Designing a minibinder against tRNA uridine(34) hydroxylase

The target is tRNA uridine(34) hydroxylase from Xylella fastidiosa.

Target sequence: MVIINTAAYHFVSITQPQTLADQIRAHGEIAGLKGTVLIANEGINLFLAGEKEAINAFYAWLCADVRFAALHVKYSVSAYKPFARFKVKVRPEIISFRRGDISPLQVRAPGVSAHTLRDWLRRGCDDNGRRLVMLDARNQQEIAYGTFSGAMTLPITKFTGFPGALAHYRDLLSDATVVSFCTGGIRCEKAVLWMRADGMDNVLQLEGGILGYFEQVGGEGYDGRCFVFDKRVALDPQLRPLYDMRVVASFARSEIS

Starting binder: VKFFDPNDDDQIELYFEAQSEVLEIFQALKDAGEVDPTIELFDKLWDAIMKAYGLDSDDDDDN

Predicted structure:
């Protein structure tokens, strides 16, 4: 049996988030889905697992709502559902950053596509010849599974520590084009807006994050795997999970290889 | 009553502790050769440890 796994987020004003949460819970439970859905006044963030028909029907229903018509969904496959439960929660933010003056609802951070980034990685510079710096916005524990070759990493154990940690590195970035990235893109939606508001006009986000890059162009320029917060543990550049018994065993003995 | 939320910074460090324990125990069982290291065993170990760390609730709010 093949399980379809999805990751998606969308920043959009939601005036009655509990009403939407109740509807999503009902549709996902009937469909037998597993995963987590976070809903806030600022948007929705979904991690779902289920059979292909159930997943497709759920998104057909959700995206019929005009607020979610442009929802971009990332897909991968697994042999087992990587979540035990289906949970739907209303939260203050769909990704915690705790900086109320930063809102992707007002202005979206500028980004670069996976295909353009691959070209830049091959050259070591952007289309204007400016040197490229990849900035990993993820936690150190996630980075241990893999990241883009030569990426700048920060000594953070949680995302809300990103602004404080970055302060020590700003001068190193002033003459570069900086592409910030995370797993699926949502952290960088806020981080890049903050960096630009703080005076860094040279920062872009990788559209769709690492998993979007893997989906569109594969693993060129990336070392190792991309950590995920579920039973799959990490995905390789072909979006294959490490939950296979032989792969899980090898991973545990070799750590990150 | 809790569930894991990757957007809750207060849970992230606890998640990594729980996951590390799952992987360490599973690897130790494989190295000892005392159990068949199946996906079903990994799945059960994961659920038990996440629940013990308070990262997975089975209350009425879950499906």
């Amino acid at each position: 049996m093949v399980i379809i796994n999805t990751a998606a987020y969308h920043f959009v004003s939601i005036t009655q988030p509990q009403t939407l949460a109740d509807q999503i819970r009902a549709h996902g439970e009937i469909a037998g889905l597993k995963g987590t859905v976070l809903i806030a006044n600022e948007g929705i963030n979904l991690f779902l697992a289920g059979e292909k028909e159930a997943i497709n029907a759920f998104y057909a229903w959700l995206c019929a709502d005009v607020r979610f018509a442009a929802l971009h969904v990332k897909y991968s496959v697994s042999a087992y559902k990587p979540f035990a439960r289906f949970k739907v929660k209303v939260r203050p933010e769909i990704i915690s950053f705790r900086r109320g003056d930063i809102s992707p609802l007002q202005v979206r951070a500028p980004g670069v596509s996976a295909h353009t980034l691959r070209d830049w990685l091959r050259r070591g510079c952007d289309d204007n010849g400016r040197r490229l710096v990849m900035l990993d916005a993820r936690n150190q524990q996630e980075i241990a599974y893999g990241t883009f070759s030569g990426a700048m990493t920060l000594p953070i154990t949680k995302f809300t520590g990103f602004p404080g940690a970055l302060a020590h590195y700003r001068d190193l970035l002033s003459d570069a084009t900086v592409v910030s990235f995370c797993t699926g893109g949502i952290r960088c939606e806020k981080a890049v807006l903050w960096m630009r508001a703080d005076g860094m006009d040279n920062v872009l986000q990788l559209e769709g994050g690492i998993l979007g890059y893997f989906e569109q162009v594969g693993g060129e320029g990336y070392d190792g795997r991309c950590f995920v917060f579920d039973k799959r543990v990490a995905l390789d550049p072909q979006l294959r999970p490490l939950y296979d018994m032989r792969v899980v065993a090898s991973f545990a003995r070799s750590e990150i290889s | 009553v809790k569930f894991f939320d990757p957007n809750d910074d207060d849970q992230i460090e606890l998640y990594f502790e729980a996951q590390s324990e799952v992987l360490e125990i599973f690897q130790a069982l494989k190295d000892a050769g005392e159990v068949d290291p199946t996906i079903e065993l990994f799945d059960k170990l994961w659920d038990a440890i996440m629940k013990a760390y308070g990262l997975d609730s089975d209350d009425d709010d879950d499906n």

All structures and binding effects here are predicted by computation, and none is measured.

Problem. With p.Asp56Lys and p.Asn63Asp, would the starting binder hold the target more firmly?

Solution. No, less firmly, by prediction, so the starting design remains the running best. The binder's loop residue Asp56 forms salt bridges with target Arg85 and Lys87, whereas Lys56 finds no lasting partner, and the binder shifts. Position 63 has no stable contact either way. Repulsion between lysine and this basic patch is a plausible cause, though the substitutions are not tested apart.

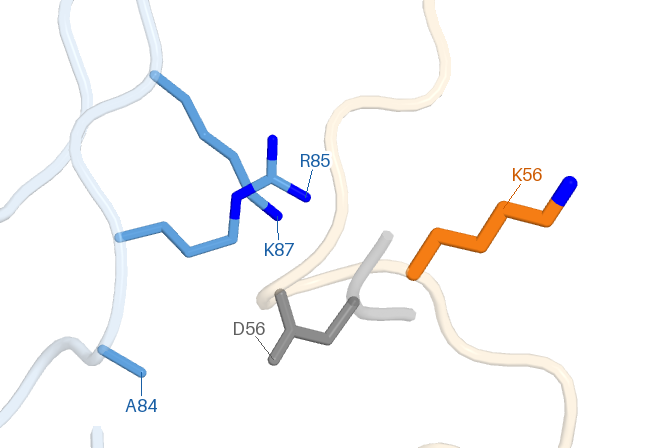
The site of p.Asp56Lys, with the old side chain gray, the new one orange, and target Ala84, Arg85 and Lys87 blue. Dashes in these pictures mark polar contacts in a single prediction; a bond that most other predictions lack is treated as absent in the text.

Problem. Would p.Asn7Ser, p.Pro37Ala and p.Thr38Asn make the binder better?

Solution. Probably not; predicted binding looks unchanged, and the candidate is set aside. In the binder's first loop, Ser7 keeps a backbone hydrogen bond to target Ser96 but gives up asparagine's contacts with target Ile94 and Ile95. Binder loop positions 37 and 38 at most graze target Met245. Gains nearby, including a salt bridge from binder Asp10 to target Arg98, may offset the losses.

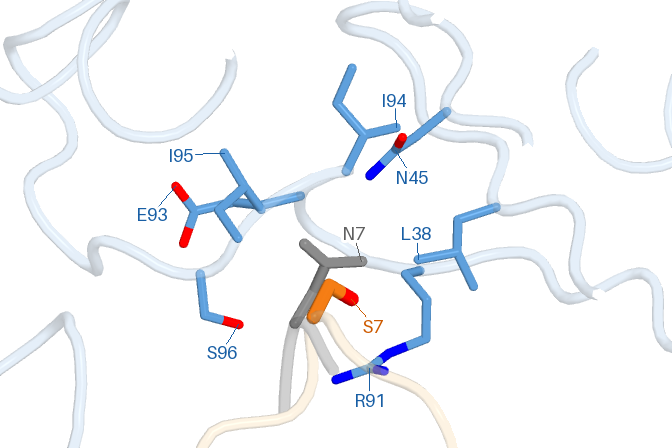
The site of p.Asn7Ser, with target Ile94, Ile95 and Ser96.

Problem. Is the candidate with p.Ser20Ala and p.Asp56Leu worth synthesizing for tighter binding?

Solution. Yes, likely worth it: predicted binding improves, and it becomes the running best. Binder Leu56 trades aspartate's salt bridges for packing against target Ala84 and Arg85, so a negative charge appears unnecessary here. Binder Ala20, like the serine before it, has no lasting target contact, but it may stabilize the first helix. Either substitution could supply the gain.

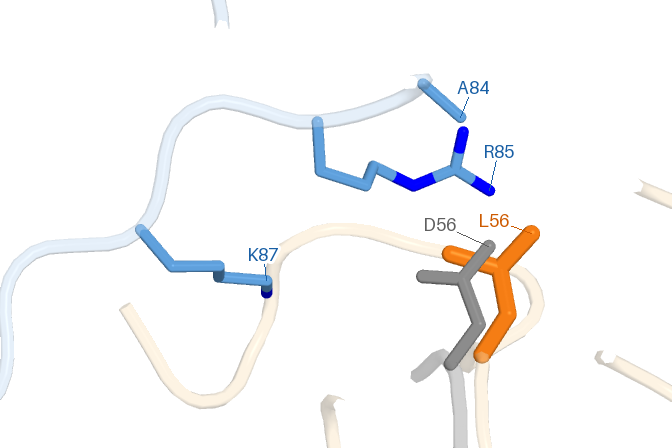
The site of p.Asp56Leu, with target Ala84, Arg85 and Lys87.

Problem. If the p.Asp47Glu candidate were built, would it beat the running best?

Solution. Probably not; it is predicted to fall short. Either acid, on the binder's second helix, pairs with target Lys231. However, binder Gln19 loses its hydrogen bond to target Tyr145, and binder Trp46 leaves target Val233. The longer side chain may preserve its salt bridge at some cost to the surrounding fit.

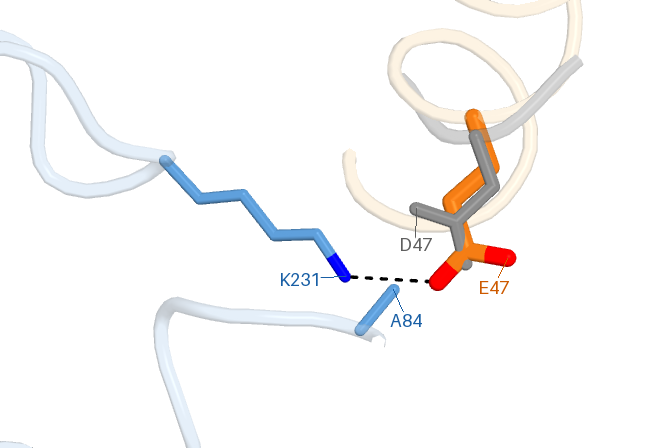
The site of p.Asp47Glu, with target Ala84 and Lys231.

Problem. Do p.Asn7Ser, p.Trp46Phe and p.Asp58Pro compromise binding or strengthen it?

Solution. Predicted binding is severely compromised. Trp46, on the binder's second helix, lies against target Asp230, Lys231 and Val233, while the smaller phenylalanine reaches only the lysine. In the binder's tail, Pro58 loses a backbone hydrogen bond to target Arg85. Binder Ser7 retains only a bond to target Ser96, but since it was tolerated earlier, the other substitutions are likelier causes.

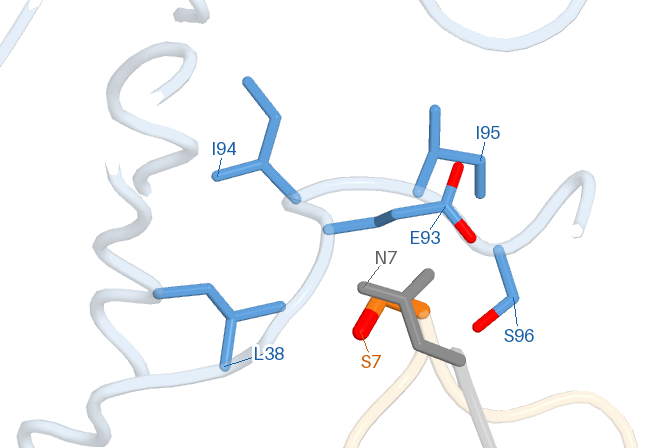
The site of p.Asn7Ser, with target Glu93, Ile94, Ile95 and Ser96.

Problem. With p.Ile12Lys and p.Asp61Ala, would the binder hold on more firmly?

Solution. No, far less firmly, in the model. Ile12, on the binder's first helix, rests against target Phe229. Lysine keeps that contact but brings a positive charge close to target Arg187, which probably disfavors it. Binder Ala61 loses only a glancing contact with target Lys87, although its share of the damage is unknown.

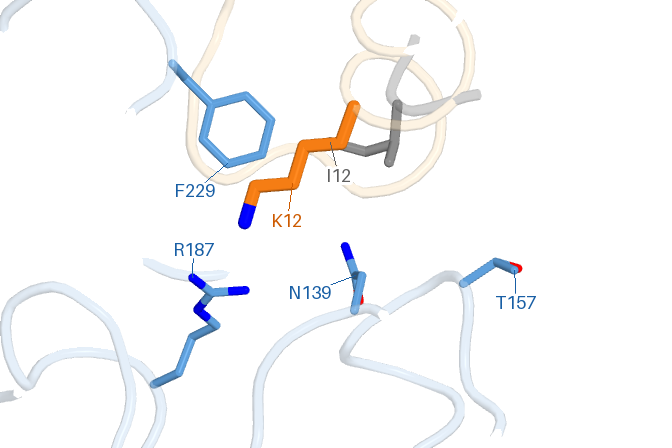
The site of p.Ile12Lys, with target Arg187 and Phe229.

Problem. Would p.Phe3Tyr, p.Tyr15Phe and p.Asp60Gly improve the binder?

Solution. Probably not; the prediction is much worse. Without its hydroxyl, binder position 15 still meets target Phe227 and Phe229 but no longer bonds to the backbone of target Asp230. Gly60 in the binder's tail forfeits salt bridges with target Arg85 and Lys87. Binder Tyr3 leaves target Thr36 and gains backbone hydrogen bonds to target Lys87 and Lys89, apparently without making up the difference.

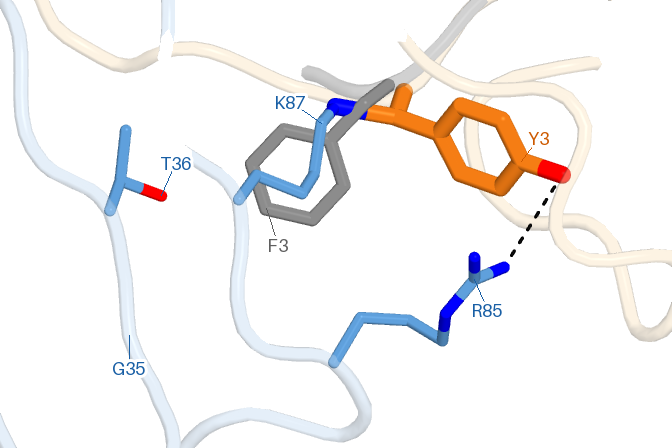
The site of p.Phe3Tyr, with target Thr36, Arg85 and Lys87.

Problem. For tighter binding, is a candidate with p.Glu13Ala, p.Tyr15Phe and p.Asp62Asn worth making?

Solution. No, it is expected to bind worse. Each substitution removes a polar link: binder Glu13 to target Thr157, binder Tyr15 to the backbone of target Asp230, and binder Asp62 to target Lys89. Another setback involving Phe15 suggests that the binder's tyrosine is useful, though neither candidate isolates it.

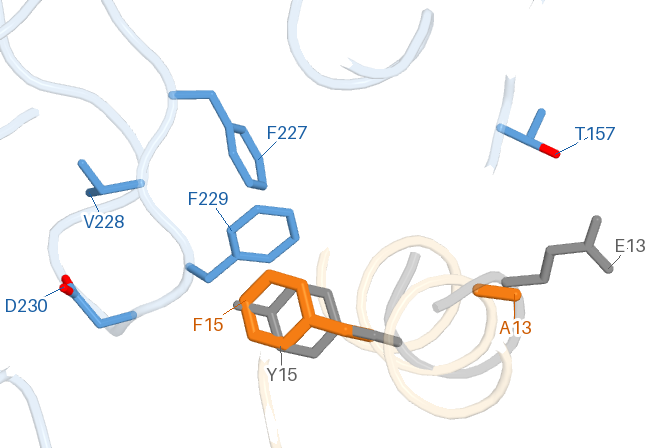
The sites of p.Tyr15Phe and p.Glu13Ala, with target Thr157, Phe227, Phe229 and Asp230.

Problem. Would a candidate built with p.Ile12Leu, p.Ile39Val and p.Asn63Gln outdo the running best?

Solution. Probably not; computed binding is weaker. Binder Leu12 keeps target Phe229 and adds Lys158. Val39, on the binder's second helix, keeps target Tyr80 and adds Met245, while binder Gln63 merely brushes target Glu29. These contacts do not explain the decline. Elsewhere, links to target Thr157 and Val233 disappear, hinting at a disturbed fit.

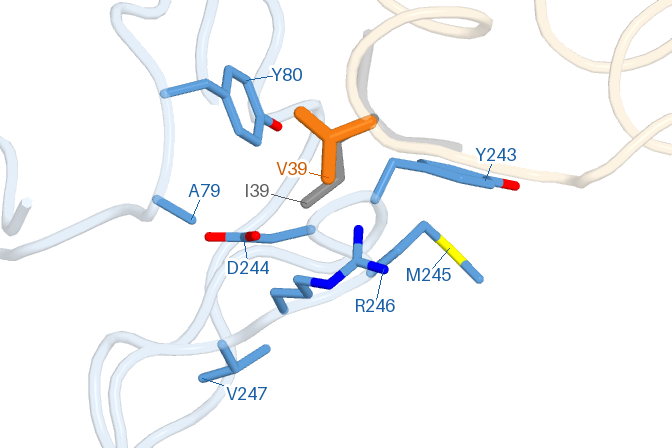
The site of p.Ile39Val, with target Tyr80 and Met245.

Problem. Do p.Phe4Tyr and p.Phe26Tyr strengthen binding or compromise it?

Solution. They are predicted to compromise it. Binder loop position 4 still sits against target Phe229, and binder helix position 26 against target Tyr243. The only contact lost is between binder Leu56 and target Arg85. Partly burying the new hydroxyls may be costly, but the contacts leave the cause open.

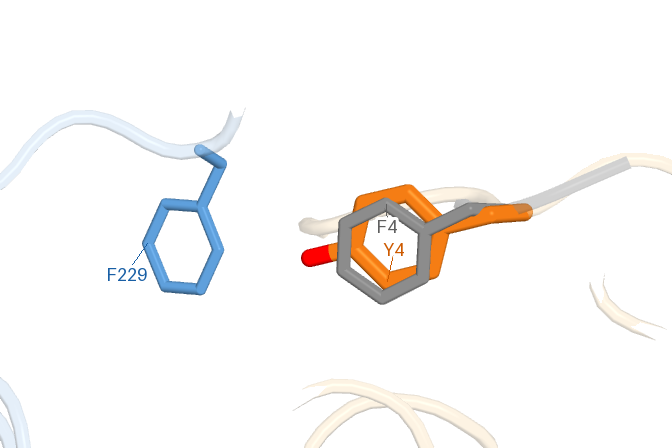
The site of p.Phe4Tyr, with target Phe229.

Problem. With p.Trp46Phe alone, would the binder grip more firmly?

Solution. No, its predicted grip is weaker. The smaller ring keeps target Asp230 and Lys231 but misses Val233, and binder Asn7 loses a hydrogen bond to the backbone of target Ile94. This time the substitution is isolated, and tryptophan's broader surface seems the better cover for this target loop.

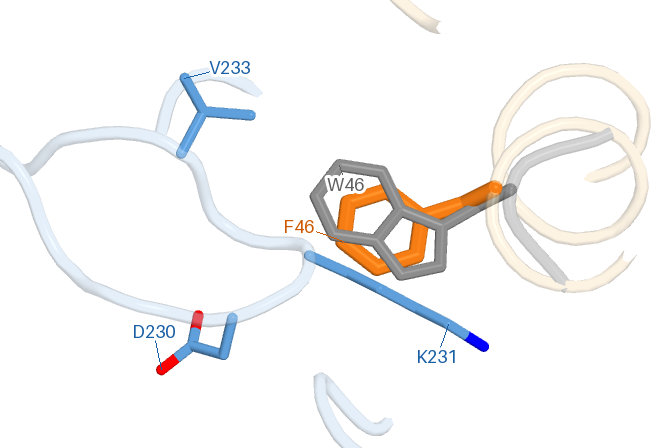
The site of p.Trp46Phe, with target Asp230, Lys231 and Val233.

Problem. Would p.Phe42Val and p.Lys51Asp, both on the second helix, make a better binder?

Solution. Probably not; it looks far worse in the model. Binder Phe42 presses against target Lys231 and Tyr243, and valine reaches neither. The binder moves, losing contacts with target Ala84, Ile94 and Tyr145. Replacing binder Lys51 removes a positive charge near target Arg85, which should be harmless or helpful, so the missing ring is the stronger suspect.

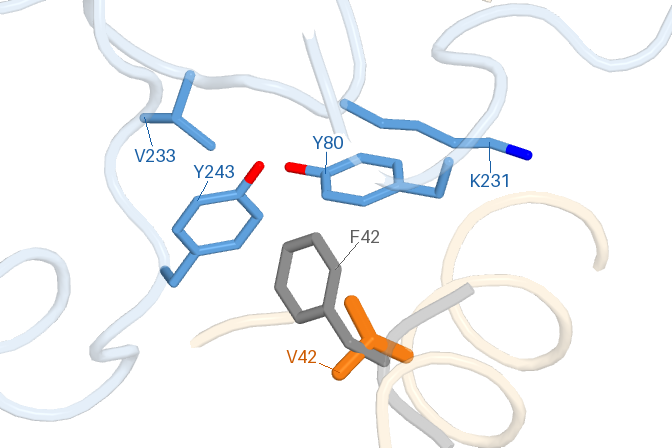
The site of p.Phe42Val, with target Tyr80, Lys231, Val233 and Tyr243.

Problem. Does a candidate with p.Asn7Ser and p.Gln19Arg merit synthesis for tighter binding?

Solution. Probably not; predicted binding is about the same, and the running best stands. On the binder's first helix, Arg19 exchanges glutamine's hydrogen bond to target Tyr145 for bonds to the backbone of target Val228 and Val233. Binder Ser7 pairs backbone to backbone with target Ser96 but lets go of Glu93 and Ile94. Binder Tyr15 also loses its bond to target Asp230. Gains and losses seem to cancel.

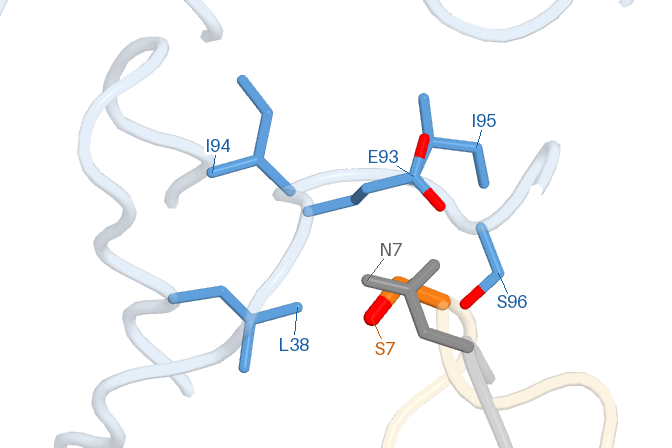
The site of p.Asn7Ser, with target Glu93, Ile94, Ile95 and Ser96.

Problem. If built, would a candidate with p.Asp9Gln and p.Tyr15Leu beat the running best?

Solution. Probably not; it is predicted to fall far short. In the running best, binder Asp9 forms a salt bridge with target Arg98 and a hydrogen bond with target Thr160, while binder Tyr15 engages target Phe227, Phe229 and Asp230. The candidate cannot be placed reliably, so its contacts are unknown. Removing both the charge and the ring may leave the first helix poorly anchored.

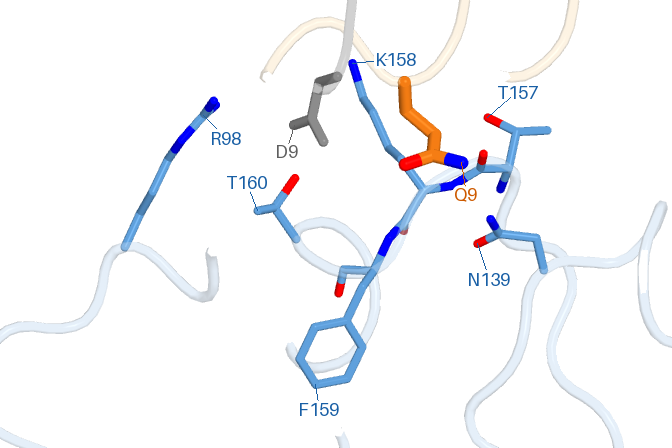
The p.Asp9Gln substitution overlaid on the earlier design's pose, with target Arg98, Lys158 and Thr160.

Problem. Do p.Phe4Glu and p.Asn7Tyr compromise binding or help it?

Solution. Modelled binding is compromised. Binder position 4 leaves target Phe229 for Lys89. Binder Tyr7 lies against target Ile95, Arg187 and Phe229 but lacks asparagine's hydrogen bonds, and the binder shifts. This loop may prefer its ring at position 4 and a small polar residue at 7.

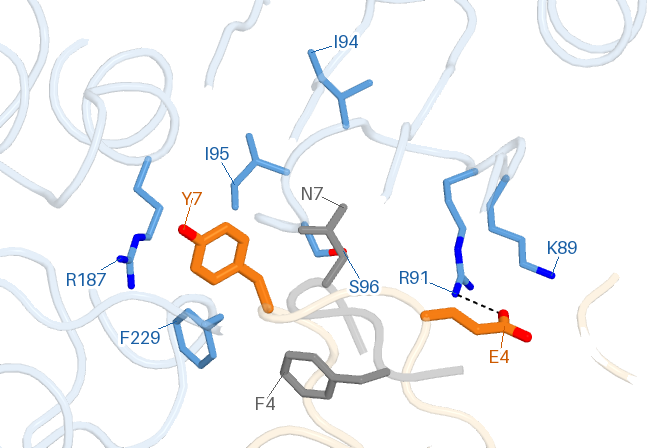
The sites of p.Asn7Tyr and p.Phe4Glu, with target Lys89, Ile95, Arg187 and Phe229.

Problem. Given p.Asn7Ser, p.Phe16Met and p.Gln19Arg, would the binder hold more firmly?

Solution. No, about as firmly as before, by prediction, so none is carried forward. On the binder's first helix, Met16 keeps target Gln141, Phe227 and Phe229 but loses Glu142. Binder Ser7 and Arg19 again bond to the target backbone. As the binder shifts, it gains a salt bridge to target Arg98 and loses packing against target Tyr243, perhaps an even trade.

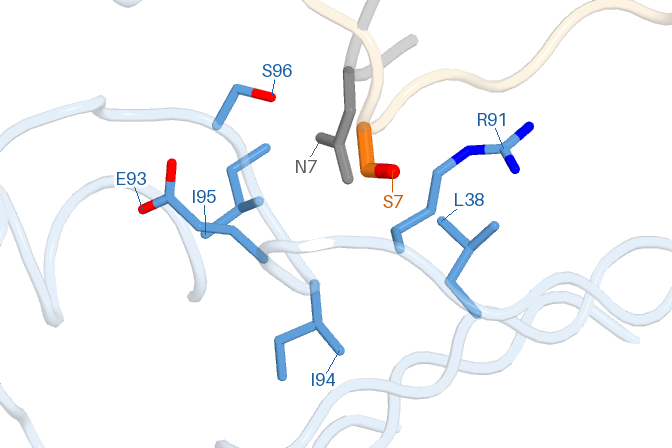
The site of p.Asn7Ser, with target Leu38, Ile94, Ile95 and Ser96.

Problem. Would p.Val1Asp, p.Asn7Ser and p.Glu13Pro make the binder better?

Solution. Probably, yes; predicted binding improves, and this becomes the running best. Binder Asp1 forms a salt bridge with target Lys89, where valine had no stable partner. Binder Ser7 nestles against target Leu38 and Ile94 and pairs with the backbone of target Ser96. Pro13, early in the binder's first helix, gives up the hydrogen bond to target Thr157, while nearby binder Asp9 and Asp10 gain target Phe159 and Arg98, respectively. The whole segment may seat better, but no single substitution can take the credit.

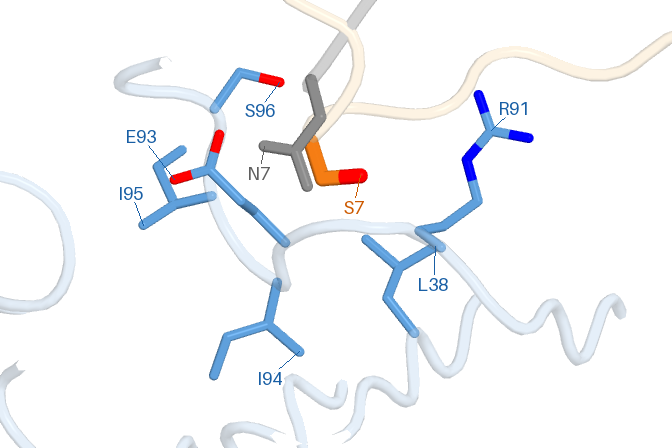
The site of p.Asn7Ser, with target Leu38, Ile94, Ile95 and Ser96.

Problem. Is the p.Lys30Val candidate worth synthesizing for tighter binding?

Solution. Yes, likely worth it: it is predicted to bind better and becomes the running best. Lys30, on the binder's first helix, has no lasting contact, whereas valine rests against target Arg246. Binder Leu23 and Phe26 move from target Tyr243 to target Ala252 and Met245, respectively, and binder Asp8 gains a salt bridge with target Arg98. Replacing a positive side chain with a compact nonpolar one probably suits this arginine-bearing target helix.

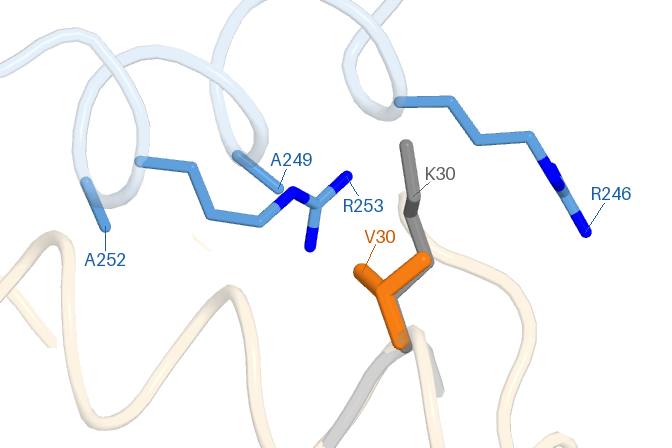
The site of p.Lys30Val, with target Arg246, Ala249, Ala252 and Arg253.

The overall best design carries p.Val1Asp, p.Asn7Ser, p.Glu13Pro, p.Ser20Ala, p.Lys30Val and p.Asp56Leu. It is predicted to bind far better than the start, and its interface is modelled with confidence.

Final binder: DKFFDPSDDDQIPLYFEAQAEVLEIFQALVDAGEVDPTIELFDKLWDAIMKAYGLLSDDDDDN

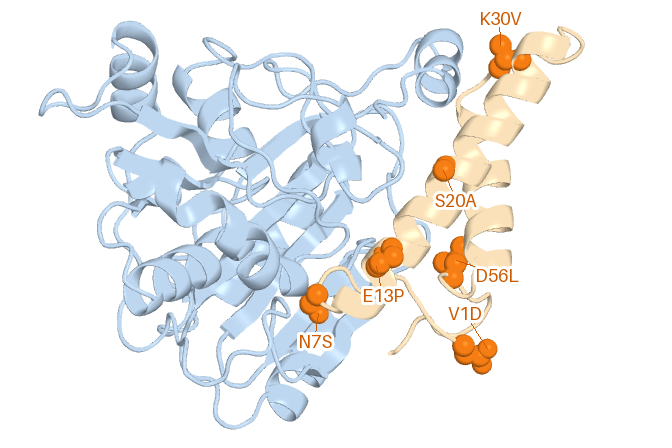
The final complex, with the target pale blue, the binder pale orange, and side chains that differ from the start as orange spheres.

What does this target want from a binder? The predictions favor a nonpolar cluster of binder Phe4, Ile12, Tyr15 and Phe16 around target Phe229, with the tyrosine also bonding to the backbone of target Asp230. Around target Lys231 and Val233, they favor large rings at binder Phe42 and Trp46, alongside the short acids Asp43 and Asp47. Nonpolar binder Leu23, Phe26 and Val30 meet the target helix that includes Met245 and Ala252, and binder Leu56 lies against target Ala84 and Arg85.

Around that core, the predictions favor a small polar residue at binder position 7, bonding to target Ser96, and acids facing the target's basic residues: binder Asp5 near target Arg91, binder Asp8 to Asp10 near target Arg98 and Lys158, and binder Asp60 near target Lys87. Binder Met16 and Arg19 appear tolerable in the combinations tried.

The predictions argue most directly against Phe46 and Glu47 in the binder, each tested alone. From combined substitutions, and so with less certainty, they also discourage lysine at binder positions 12 and 56, a bulky residue at 7, added hydroxyls at 4 and 26, and giving up Asp9, Tyr15 or Phe42.